The target is a DUF1871 domain-containing protein from Cerasibacillus, or possibly one domain of it: MINKIATDIVKRHIDRWDPFDLLYLGAPDDEYDTEVEMIVKEFSRIQNENDLAEIIQDTFNKMFGTEQFTNEKCQPIALLIWQDILKAKK

The starting binder is an antibody Fv, with heavy and light chains each numbered sequentially: VH: EVQLVESGGGVVQPGGSLRLSCVASGFTINIALINWVRQAPGKGLEWVAFVFVGSSVKYYAESVRGRFTISRDDSKNTVFLQMDSLRPEDTAIYYCAKFIPRFFAPDPDENSHHWGQGTLVTVSS VL: QSALTQPASVSGSPGQSITISCTGTTSDVGDLNRLSWYQQHPGKAPKAIIFDVNKRPSGISNRFSGSKFGNTASLTISGLQAEDEADYYCAAPPPGNGDLFGGGTKVTVL

This is the structural model for those sequences.
């Protein structure tokens, strides 16, 4: 299944979120594209913003070799993404 | 207590190489951005490069791209700047500076920018 | 072009207030909401005194304040003291190139 709409929504929010300030400091605009792809791959399993927050947490902890992302810290960005996903399904 | 200590500066001829070290203590280096910033004699501050030491993400100023390489050794809490093909205009005091992204340190006291004392690099014939 | 523009020097007498400007160009309107100010005494490393335009870390005197209007950020030093004599740099990344620092302003206390 092609997830272009989901990819566009997730990319826009993750790039704006920029949790490591990498884009702010001048990193290329494709810096988070791998993480976006990993998140979108899990979309068929996501039923709510909590599920999305867990996927974001797991993706960023894995890709950046850290344990600093928690579900609580990822809830705000997950909510924003999930709201736009729900709007796009209409 | 946060500390950053630079070393490895010295005098080298044009075309030569130097390797700078930035040894960090008092914080977890794997979530920090380590920046190299230089200051030529009597001049302002110039950003050189950064690394996010939790991943392979690195970025370089155009003036040094292809000549400088940043790397790390997590077991020593150390970031390196390998400087090759050095030019007289690379003569400067080189500082390393810690930056913790605001997402992890939203309070200004937690997100304070700490700088080392600097190490002098002189490129002259 | 694209650098943040600062005056080369500013001077004031003890007890007075001075203001240092930092102006981005319209073509380089970066995220001035994340602009920082650094103080550097001769022979010393820079020290952050203002973060995110107007936030002051602990240990920085409340005589230092920051503000922004349009494309110009300002650092104000009130109650000027001899130890305030230093170089001051603003810093914010412009979009897409990593050129972080203004040219610096030398503050002289008369």
């Amino acid at each position: 299944m092609i997830n272009k709409i989901a990819t566009d929504i997730v990319k826009r929010h993750i790039d704006r979120w920029d949790p490591f300030d990498l884009l702010y400091l001048g990193a290329p605009d494709d810096e988070y594209d791998t993480e976006v792809e990993m998140i979108v791959k899990e979309f068929s399993r996501i039923q709510n913003e909590n599920d999305l927050a867990e996927i974001i947490q797991d993706t960023f902890n894995k890709m950046f070799g850290t344990e600093q992302f928690t579900n609580e810290k990822c809830q705000p960005i997950a909510l924003l993404i999930w709201q736009d996903i729900l709007k796009a399904k209409k | 207590e946060v500390q950053l200590v630079e070393s490895g500066g010295g005098v080298v001829q044009p075309g030569g190489s130097l390797r700078l070290s930035c040894v960090a203590s008092g914080f977890t280096i794997n979530i920090a951005l380590i920046n190299w910033v230089r200051q030529a004699p009597g001049k302002g501050l110039e950003w050189v490069a950064f690394v996010f030491v939790g991943s392979s993400v690195k970025y370089y100023a155009e003036s040094v791209r292809g000549r400088f390489t940043i790397s790390r050794d997590d077991s020593k809490n150390t970031v390196f700047l390998q400087m090759d093909s050095l030019r007289p205009e690379d003569t400067a005091i080189y500082y390393c500076a810690k930056f913790i992204p605001r997402f992890f340190a939203p309070d200004p006291d937690e997100n304070s920018h700490h700088w080392g004392q600097g190490t002098l690099v002189t490129v002259s014939s | 072009q694209s650098a943040l523009t600062q005056p080369a020097s500013v001077s004031g007498s003890p007890g007075q207030s001075i203001t240092i400007s930092c102006t981005g160009t319209t073509s380089d309107v970066g995220d001035l909401n994340r602009l920082s100010w650094y103080q550097q005494h001769p022979g010393k490393a820079p020290k952050a005194i203002i973060f995110d335009v107007n936030k002051r870390p602990s240990g920085i005197s409340n005589r230092f304040s920051g503000s922004k209007f349009g494309n110009t950020a300002s650092l104000t030093i009130s109650g000027l003291q001899a130890e305030d004599e230093a170089d001051y740099y603003c810093a914010a990344p412009p979009p897409g190139n990593g050129d972080l620092f203004g040219g610096g302003t030398k503050v002289t206390v008369l």

The site combines helical target residues, including W17, L22, Y24, L25, E31, E35, F64 and K73, with loop residues such as P19, F20, D21, Q68 and F69. All structures and outcomes here come from prediction, and no binding was measured. Each round mutates the reference, the best design so far, and is compared with it.

## Round 1: G54A and P94L

Heavy-chain G54A replaces a CDR-H2 glycine that grazes target F64 and G65, while light-chain P94L replaces a CDR-L3 proline with no stable contact. The predicted affinity exceeds that of the starting design, and this variant becomes the reference.

A54 packs against F64, whereas L94 makes no lasting contact. The pose also shifts: heavy-chain I31 reaches target F20, and light-chain D31 and G96 gain hydrogen bonds to Y24 and L25, although light-chain R34 loses its bond to Y24. The added methyl and the repositioning may both contribute.

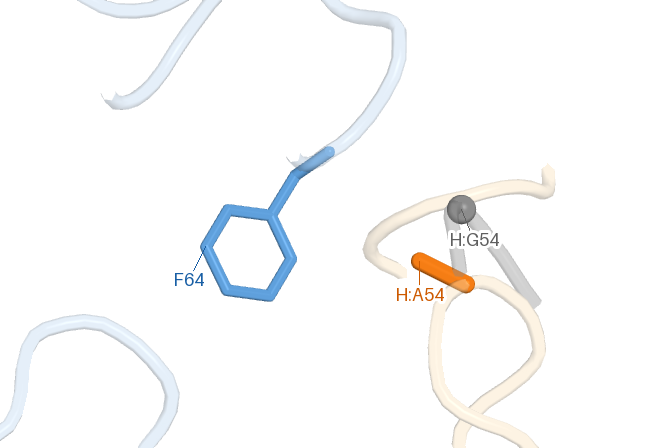
Heavy-chain G54A beside F64, with the old side chain gray, the new one orange and the target blue. In every panel, a dashed line is a polar contact in that particular model; the text counts only contacts that most of the models share.

## Round 2: F104R and P95A

Heavy-chain F104, in CDR-H3, rests on target F20, Q68 and F69, and light-chain P95 brushes Y24 and L25. Combining F104R with P95A is likely a major setback.

The variant cannot be placed with confidence. A charged arginine is plausibly a poor substitute for a ring among aromatic neighbours, though losing the proline may also matter.

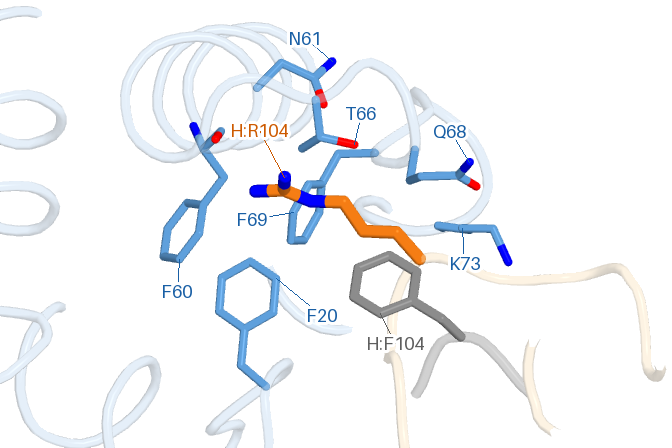
Heavy-chain F104R laid onto the earlier pose, near target F20, Q68 and F69.

## Round 3: L33W and S55R

Heavy-chain L33, in CDR-H1, contacts target L25, and heavy-chain S55 hydrogen-bonds to E31. If L33W and S55R are introduced, binding is predicted to improve, so both are carried forward.

W33 covers L22 as well as L25 and hydrogen-bonds to the F20 backbone. R55 forms salt bridges with E31 and E35, bonds to the E31 backbone and lies against F64. Both appear to suit mixed surfaces, since each offers a nonpolar body with hydrogen-bond donors, but their contributions cannot be separated.

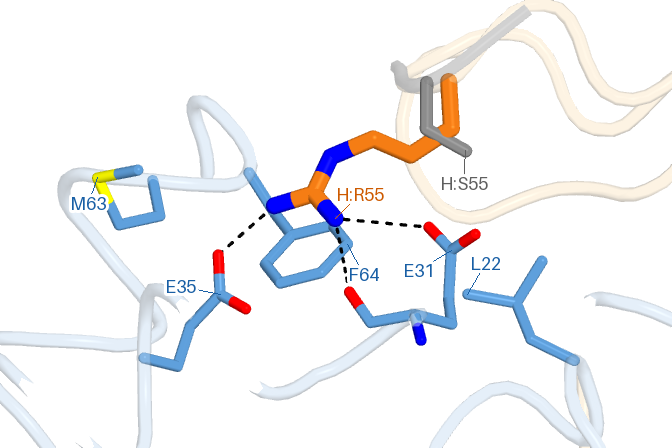
Heavy-chain S55R among target L22, E31, E35, M63 and F64.

## Round 4: R102I and F103M

In CDR-H3, heavy-chain R102 only skims target D21, while F103 sits against W17, P19, F69 and K73. Were the binder to take on R102I and F103M, the expected result would be a large loss of binding.

No reliable pose emerges. F103 has far more contact to lose, and flexible methionine may be unable to replace its flat ring.

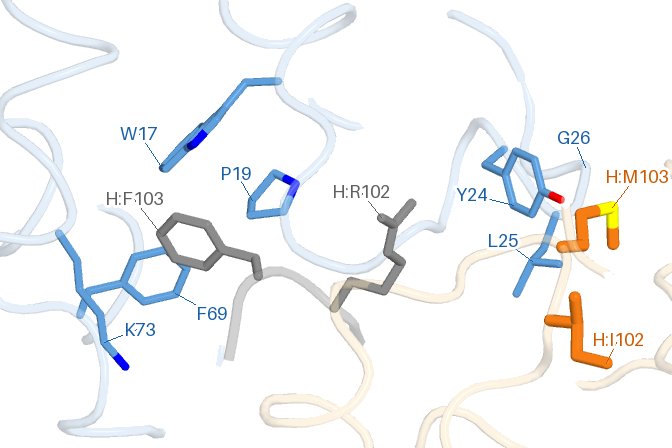
Heavy-chain R102I and F103M laid onto the earlier pose, near target W17, P19, F69 and K73.

## Round 5: I31M and F103Q

Heavy-chain I31M alters a CDR-H1 residue touching target F20, T66 and Q68, and F103Q replaces the ring beside W17, P19, F69 and K73. The computed affinity trails far behind that of the reference.

M31 loses Q68. Q103 keeps P19 and gains a backbone hydrogen bond to K73, but leaves W17 and F69. That polar contact seems a poor exchange for aromatic packing.

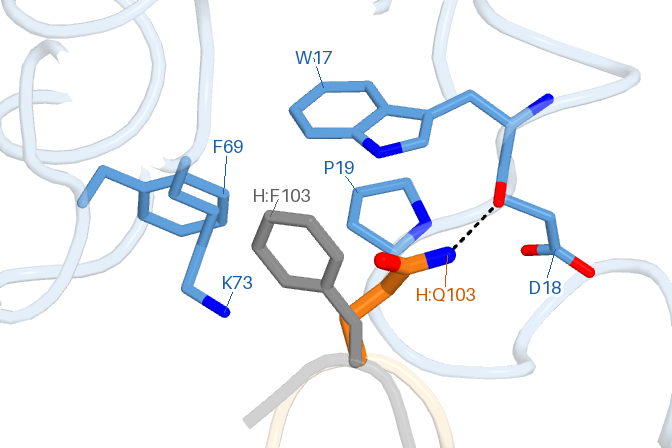
Heavy-chain F103Q with target W17, P19, F69 and K73.

## Round 6: I31L and F52A

Heavy-chain F52, in CDR-H2, meets target F20, L22 and F64, and heavy-chain I31 shares the F20 contact. F52A with I31L is likely a severe setback.

L31 loses T66, and A52 makes only glancing contact with L22 and L25. Heavy-chain A54 now reaches F20, but probably cannot fill the hydrophobic space the ring vacates.

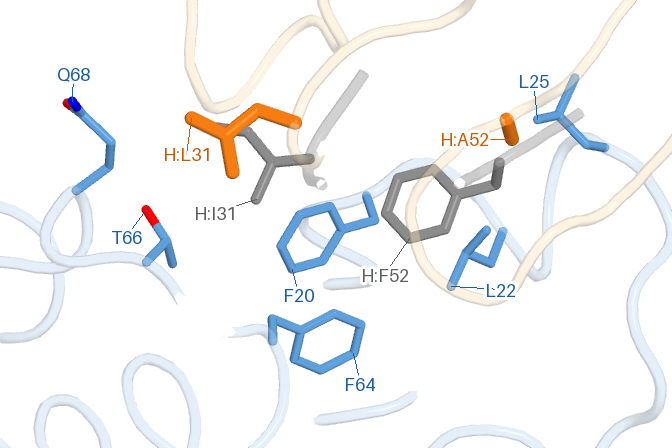
Heavy-chain I31L and F52A with target F20, L22, F64, T66 and Q68.

## Round 7: W33L and G96N

Heavy-chain W33 bonds to the target F20 backbone and covers L22 and L25, while light-chain G96 makes a backbone-to-backbone hydrogen bond with L25. If W33L and G96N are introduced, binding is expected to weaken.

N96 preserves its bond, but L33 retains only L25, and light-chain P95 loses contact with that residue. Leucine lacks the indole's reach and donor, which is the likelier cause.

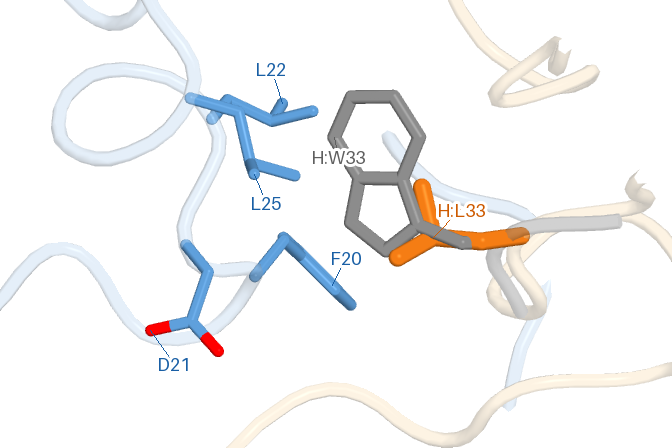
Heavy-chain W33L beside target F20, D21, L22 and L25.

## Round 8: R102Y and D31P

Heavy-chain R102 lightly contacts target D21, and light-chain D31, in CDR-L1, both packs against and hydrogen-bonds to Y24. Were the binder to take on R102Y and D31P, the predicted result would be a loss of binding.

Y102 finds no stable partner, and P31 scarcely reaches Y24. Proline's side chain cannot replace the aspartate's hydrogen bond, and new contact between light-chain P93 and target L25 apparently fails to compensate.

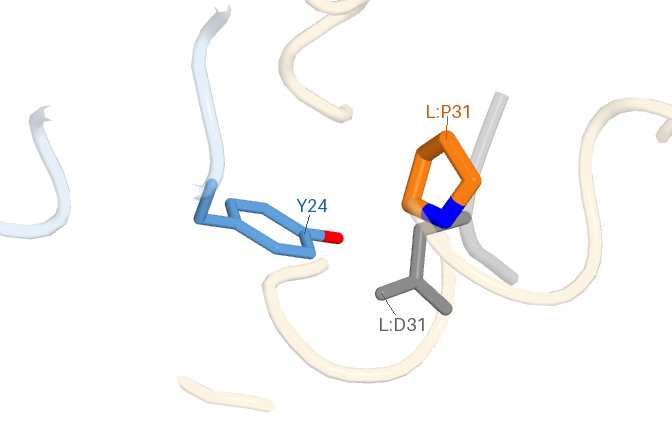
Light-chain D31P beside target Y24.

## Round 9: F52K and P101A

Heavy-chain F52K changes the ring against target F20, L22 and F64, and heavy-chain P101A changes a proline that also rests on F20. The modelled affinity falls far below that of the reference.

The resulting pose is uncertain. Lysine would bring charge into a hydrophobic patch, and alanine could loosen CDR-H3, so either might be responsible.

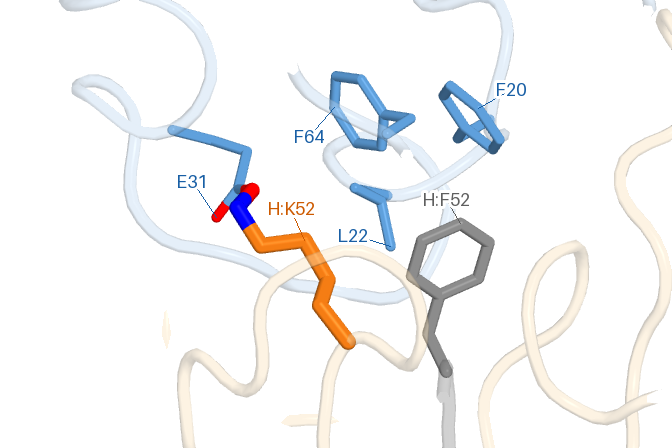
Heavy-chain F52K with target F20, L22, E31 and F64.

## Round 10: I31K and F52Y

Heavy-chain I31 and F52 both contact target F20, with I31 extending to T66 and Q68, and F52 to L22 and F64. I31K with F52Y is likely a large setback.

Again no dependable pose is found. Both mutations add polar groups around F20, where burial may be costly. Because lysine accompanies it, tyrosine's own effect remains unknown.

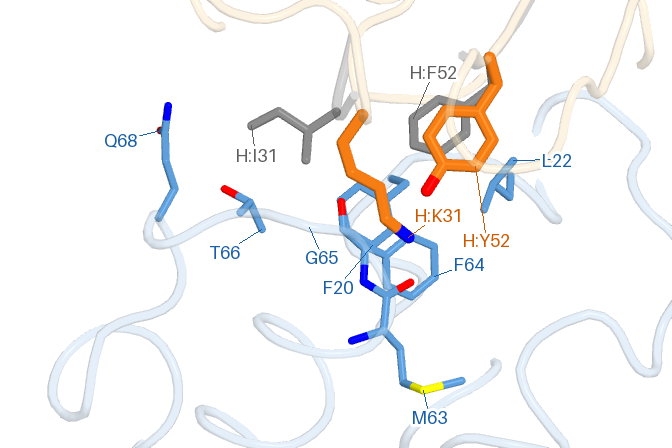
Heavy-chain I31K and F52Y laid onto the earlier pose, near target F20, L22, F64 and Q68.

## Round 11: I29F and H113P

Neither heavy-chain I29, in CDR-H1, nor H113, in CDR-H3, consistently touches the target. If I29F and H113P are introduced, binding is predicted to improve, and the variant becomes the reference.

The new residues also stay clear of the target. Heavy-chain T28 gains packing against Q68, while R55 loses its bond to the E31 backbone. These contacts do not clearly explain the gain, which may reflect altered loop conformations.

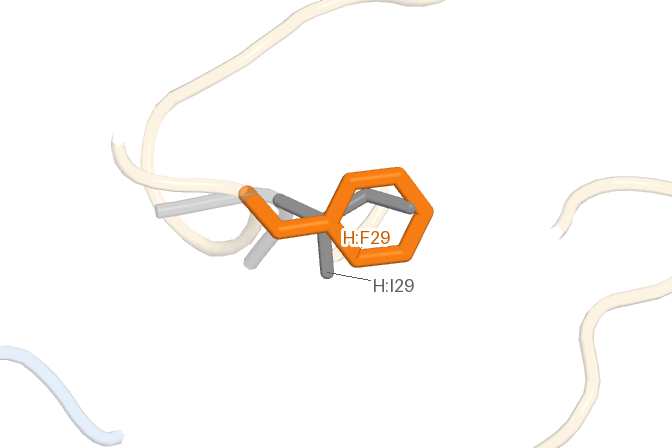
Heavy-chain I29F, with no target residue close enough to draw.

## Round 12: R55K and F103L

Heavy-chain R55 pairs with target E31 and E35 and leans on F64, while heavy-chain F103 contacts W17, P19, F69 and K73. Were the binder to take on R55K and F103L, the expected result would be much weaker binding.

K55 keeps both salt bridges and the F64 contact, whereas L103 loses F69. Heavy-chain T28 and N30 also lose hydrogen bonds to Q68 and the F64 backbone. With the charge pairing intact, suspicion falls mainly on F103L, suggesting that hydrophobicity alone is insufficient there.

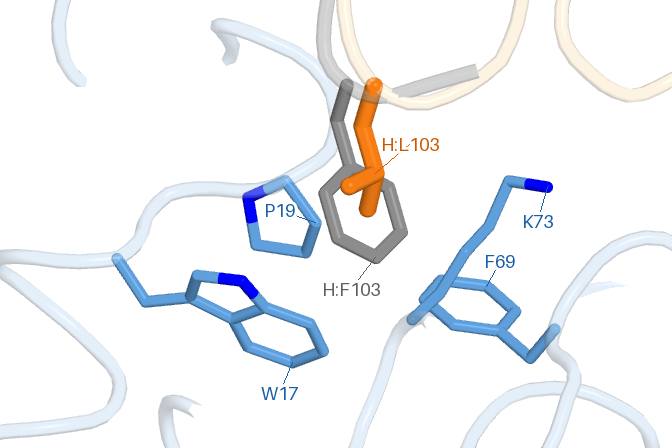
Heavy-chain F103L among target W17, P19, F69 and K73.

## Round 13: V57I and G96Y

Heavy-chain V57, in CDR-H2, packs against target L22, and light-chain G96 bonds to the L25 backbone. The predicted affinity conferred by V57I and G96Y trails that of the reference.

Y96 keeps the bond and adds contact with G26, but I57 only grazes L22 and E31. The larger side chains may fit less well, although the contacts give no firm explanation.

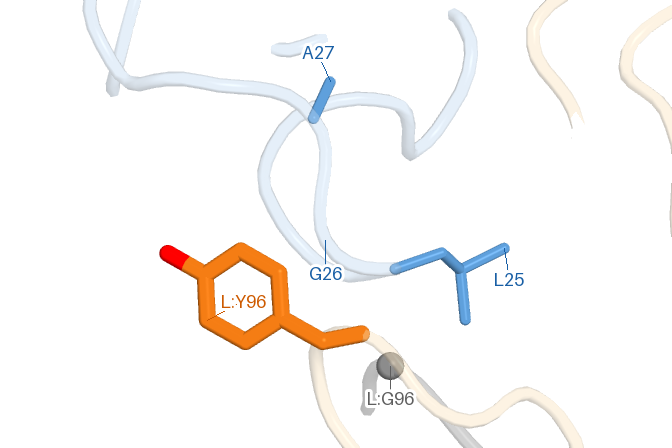
Light-chain G96Y beside target L25, G26 and A27.

## Round 14: R102N and F104K

Heavy-chain R102 lies at the edge of target D21, and heavy-chain F104 contacts F20, Q68 and F69. R102N with F104K is likely a setback.

N102 merely brushes P19, and K104 gives up the ring's packing for a marginal contact with W17. Heavy-chain N30 also loses its bond to F64. As in round 2, a positive side chain seems ill suited to this largely aromatic surface.

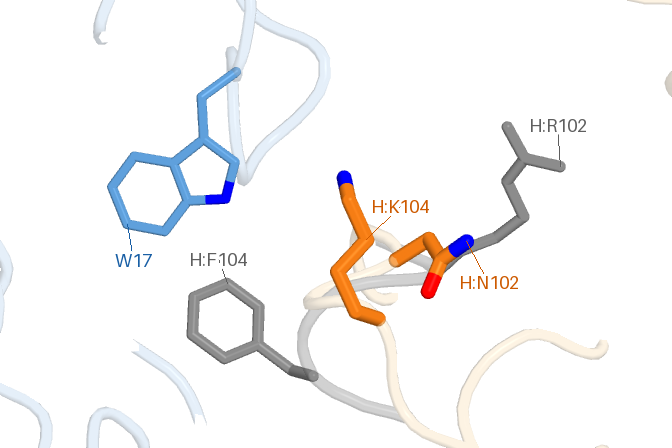
Heavy-chain R102N and F104K near target W17, with the old binder laid onto the new pose.

## Round 15: P93E and N97T

In CDR-L3, light-chain P93 rests on target Y24, while N97 has no persistent contact. If P93E and N97T are introduced, binding is expected to weaken.

T97 remains uninvolved. E93 gains a backbone hydrogen bond to Y24 and packs against L25, but brings negative charge close to D21. Light-chain D31 loses Y24 and P95 loses L25. Repulsion and disturbed packing probably outweigh the new contacts.

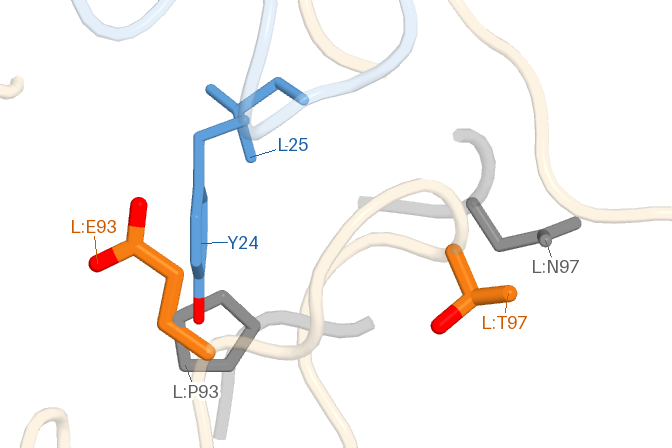
Light-chain P93E and N97T with target Y24 and L25.

## Round 16: P93E and G96Y

Light-chain P93 contacts target Y24, and light-chain G96 bonds to the L25 backbone. Were the binder to take on P93E and G96Y, the modelled result would be a loss of binding.

Y96 contacts G26, and its backbone bond moves to Y24. E93 again approaches D21, and light-chain D31 and P95 lose the same contacts as in round 15. This repetition implicates the shared glutamate, though it is never tested alone.

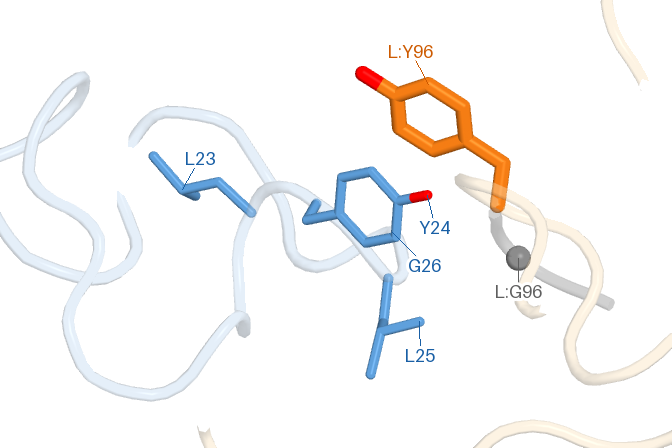
Light-chain G96Y with target L23, Y24, L25 and G26.

## Round 17: T28N and V57I

Heavy-chain T28, in CDR-H1, touches and hydrogen-bonds to target Q68, while heavy-chain V57 lies against L22. The computed affinity with T28N and V57I trails that of the reference.

N28 keeps the packing without the hydrogen bond, and heavy-chain N30 loses its bond to the F64 backbone. I57 again sits loosely by L22 and E31. The lost bonds and poorer fit may both contribute.

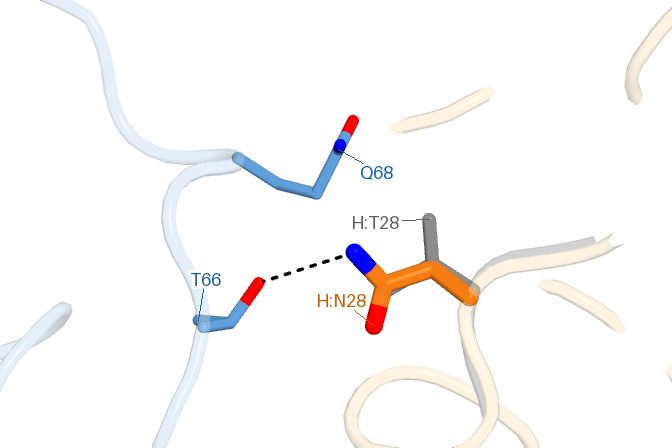
Heavy-chain T28N beside target T66 and Q68.

## The final design

The best design is that of round 11: VH: EVQLVESGGGVVQPGGSLRLSCVASGFTFNIAWINWVRQAPGKGLEWVAFVFVARSVKYYAESVRGRFTISRDDSKNTVFLQMDSLRPEDTAIYYCAKFIPRFFAPDPDENSPHWGQGTLVTVSS VL: QSALTQPASVSGSPGQSITISCTGTTSDVGDLNRLSWYQQHPGKAPKAIIFDVNKRPSGISNRFSGSKFGNTASLTISGLQAEDEADYYCAAPLPGNGDLFGGGTKVTVL

It carries heavy-chain I29F, L33W, G54A, S55R and H113P, together with light-chain P94L. Its predicted binding is far better than that of the starting design, with moderate confidence in the interface.

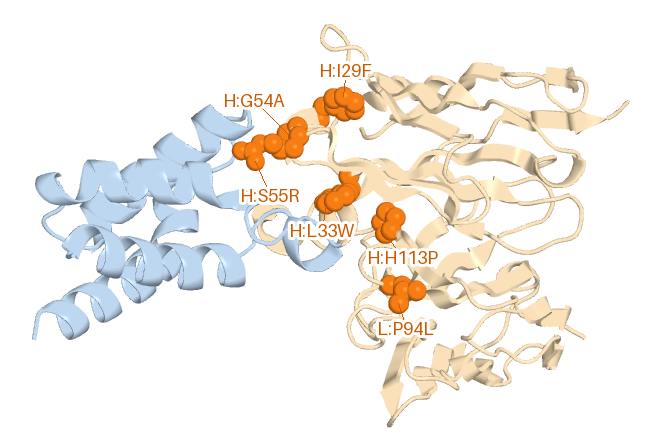
The final complex, with the target pale blue, the binder pale orange and side chains that differ from the start as orange spheres.

Because mutations are tested in pairs, preferences at individual positions remain inferences. The predictions favor a hydrophobic centre built around target F20: heavy-chain F52 against F20, L22 and F64, F103 against W17, P19 and F69, and F104 against F20 and F69, supported by I31 and P101. Heavy-chain W33 adds both packing on L22 and L25 and a hydrogen bond to the F20 backbone.

At the rim, they favor a positive side chain at heavy-chain 55 facing target E31 and E35, a hydroxyl at heavy-chain 28 for Q68, and valine at heavy-chain 57 for L22. On the light chain, the favored arrangement keeps R34 paired with target D21, D31 bonded to Y24, and compact P93, P95 and G96 along Y24 and L25. The predictions argue against removing the central aromatic rings, introducing charge or polarity into the hydrophobic patch, and placing an acid near D21.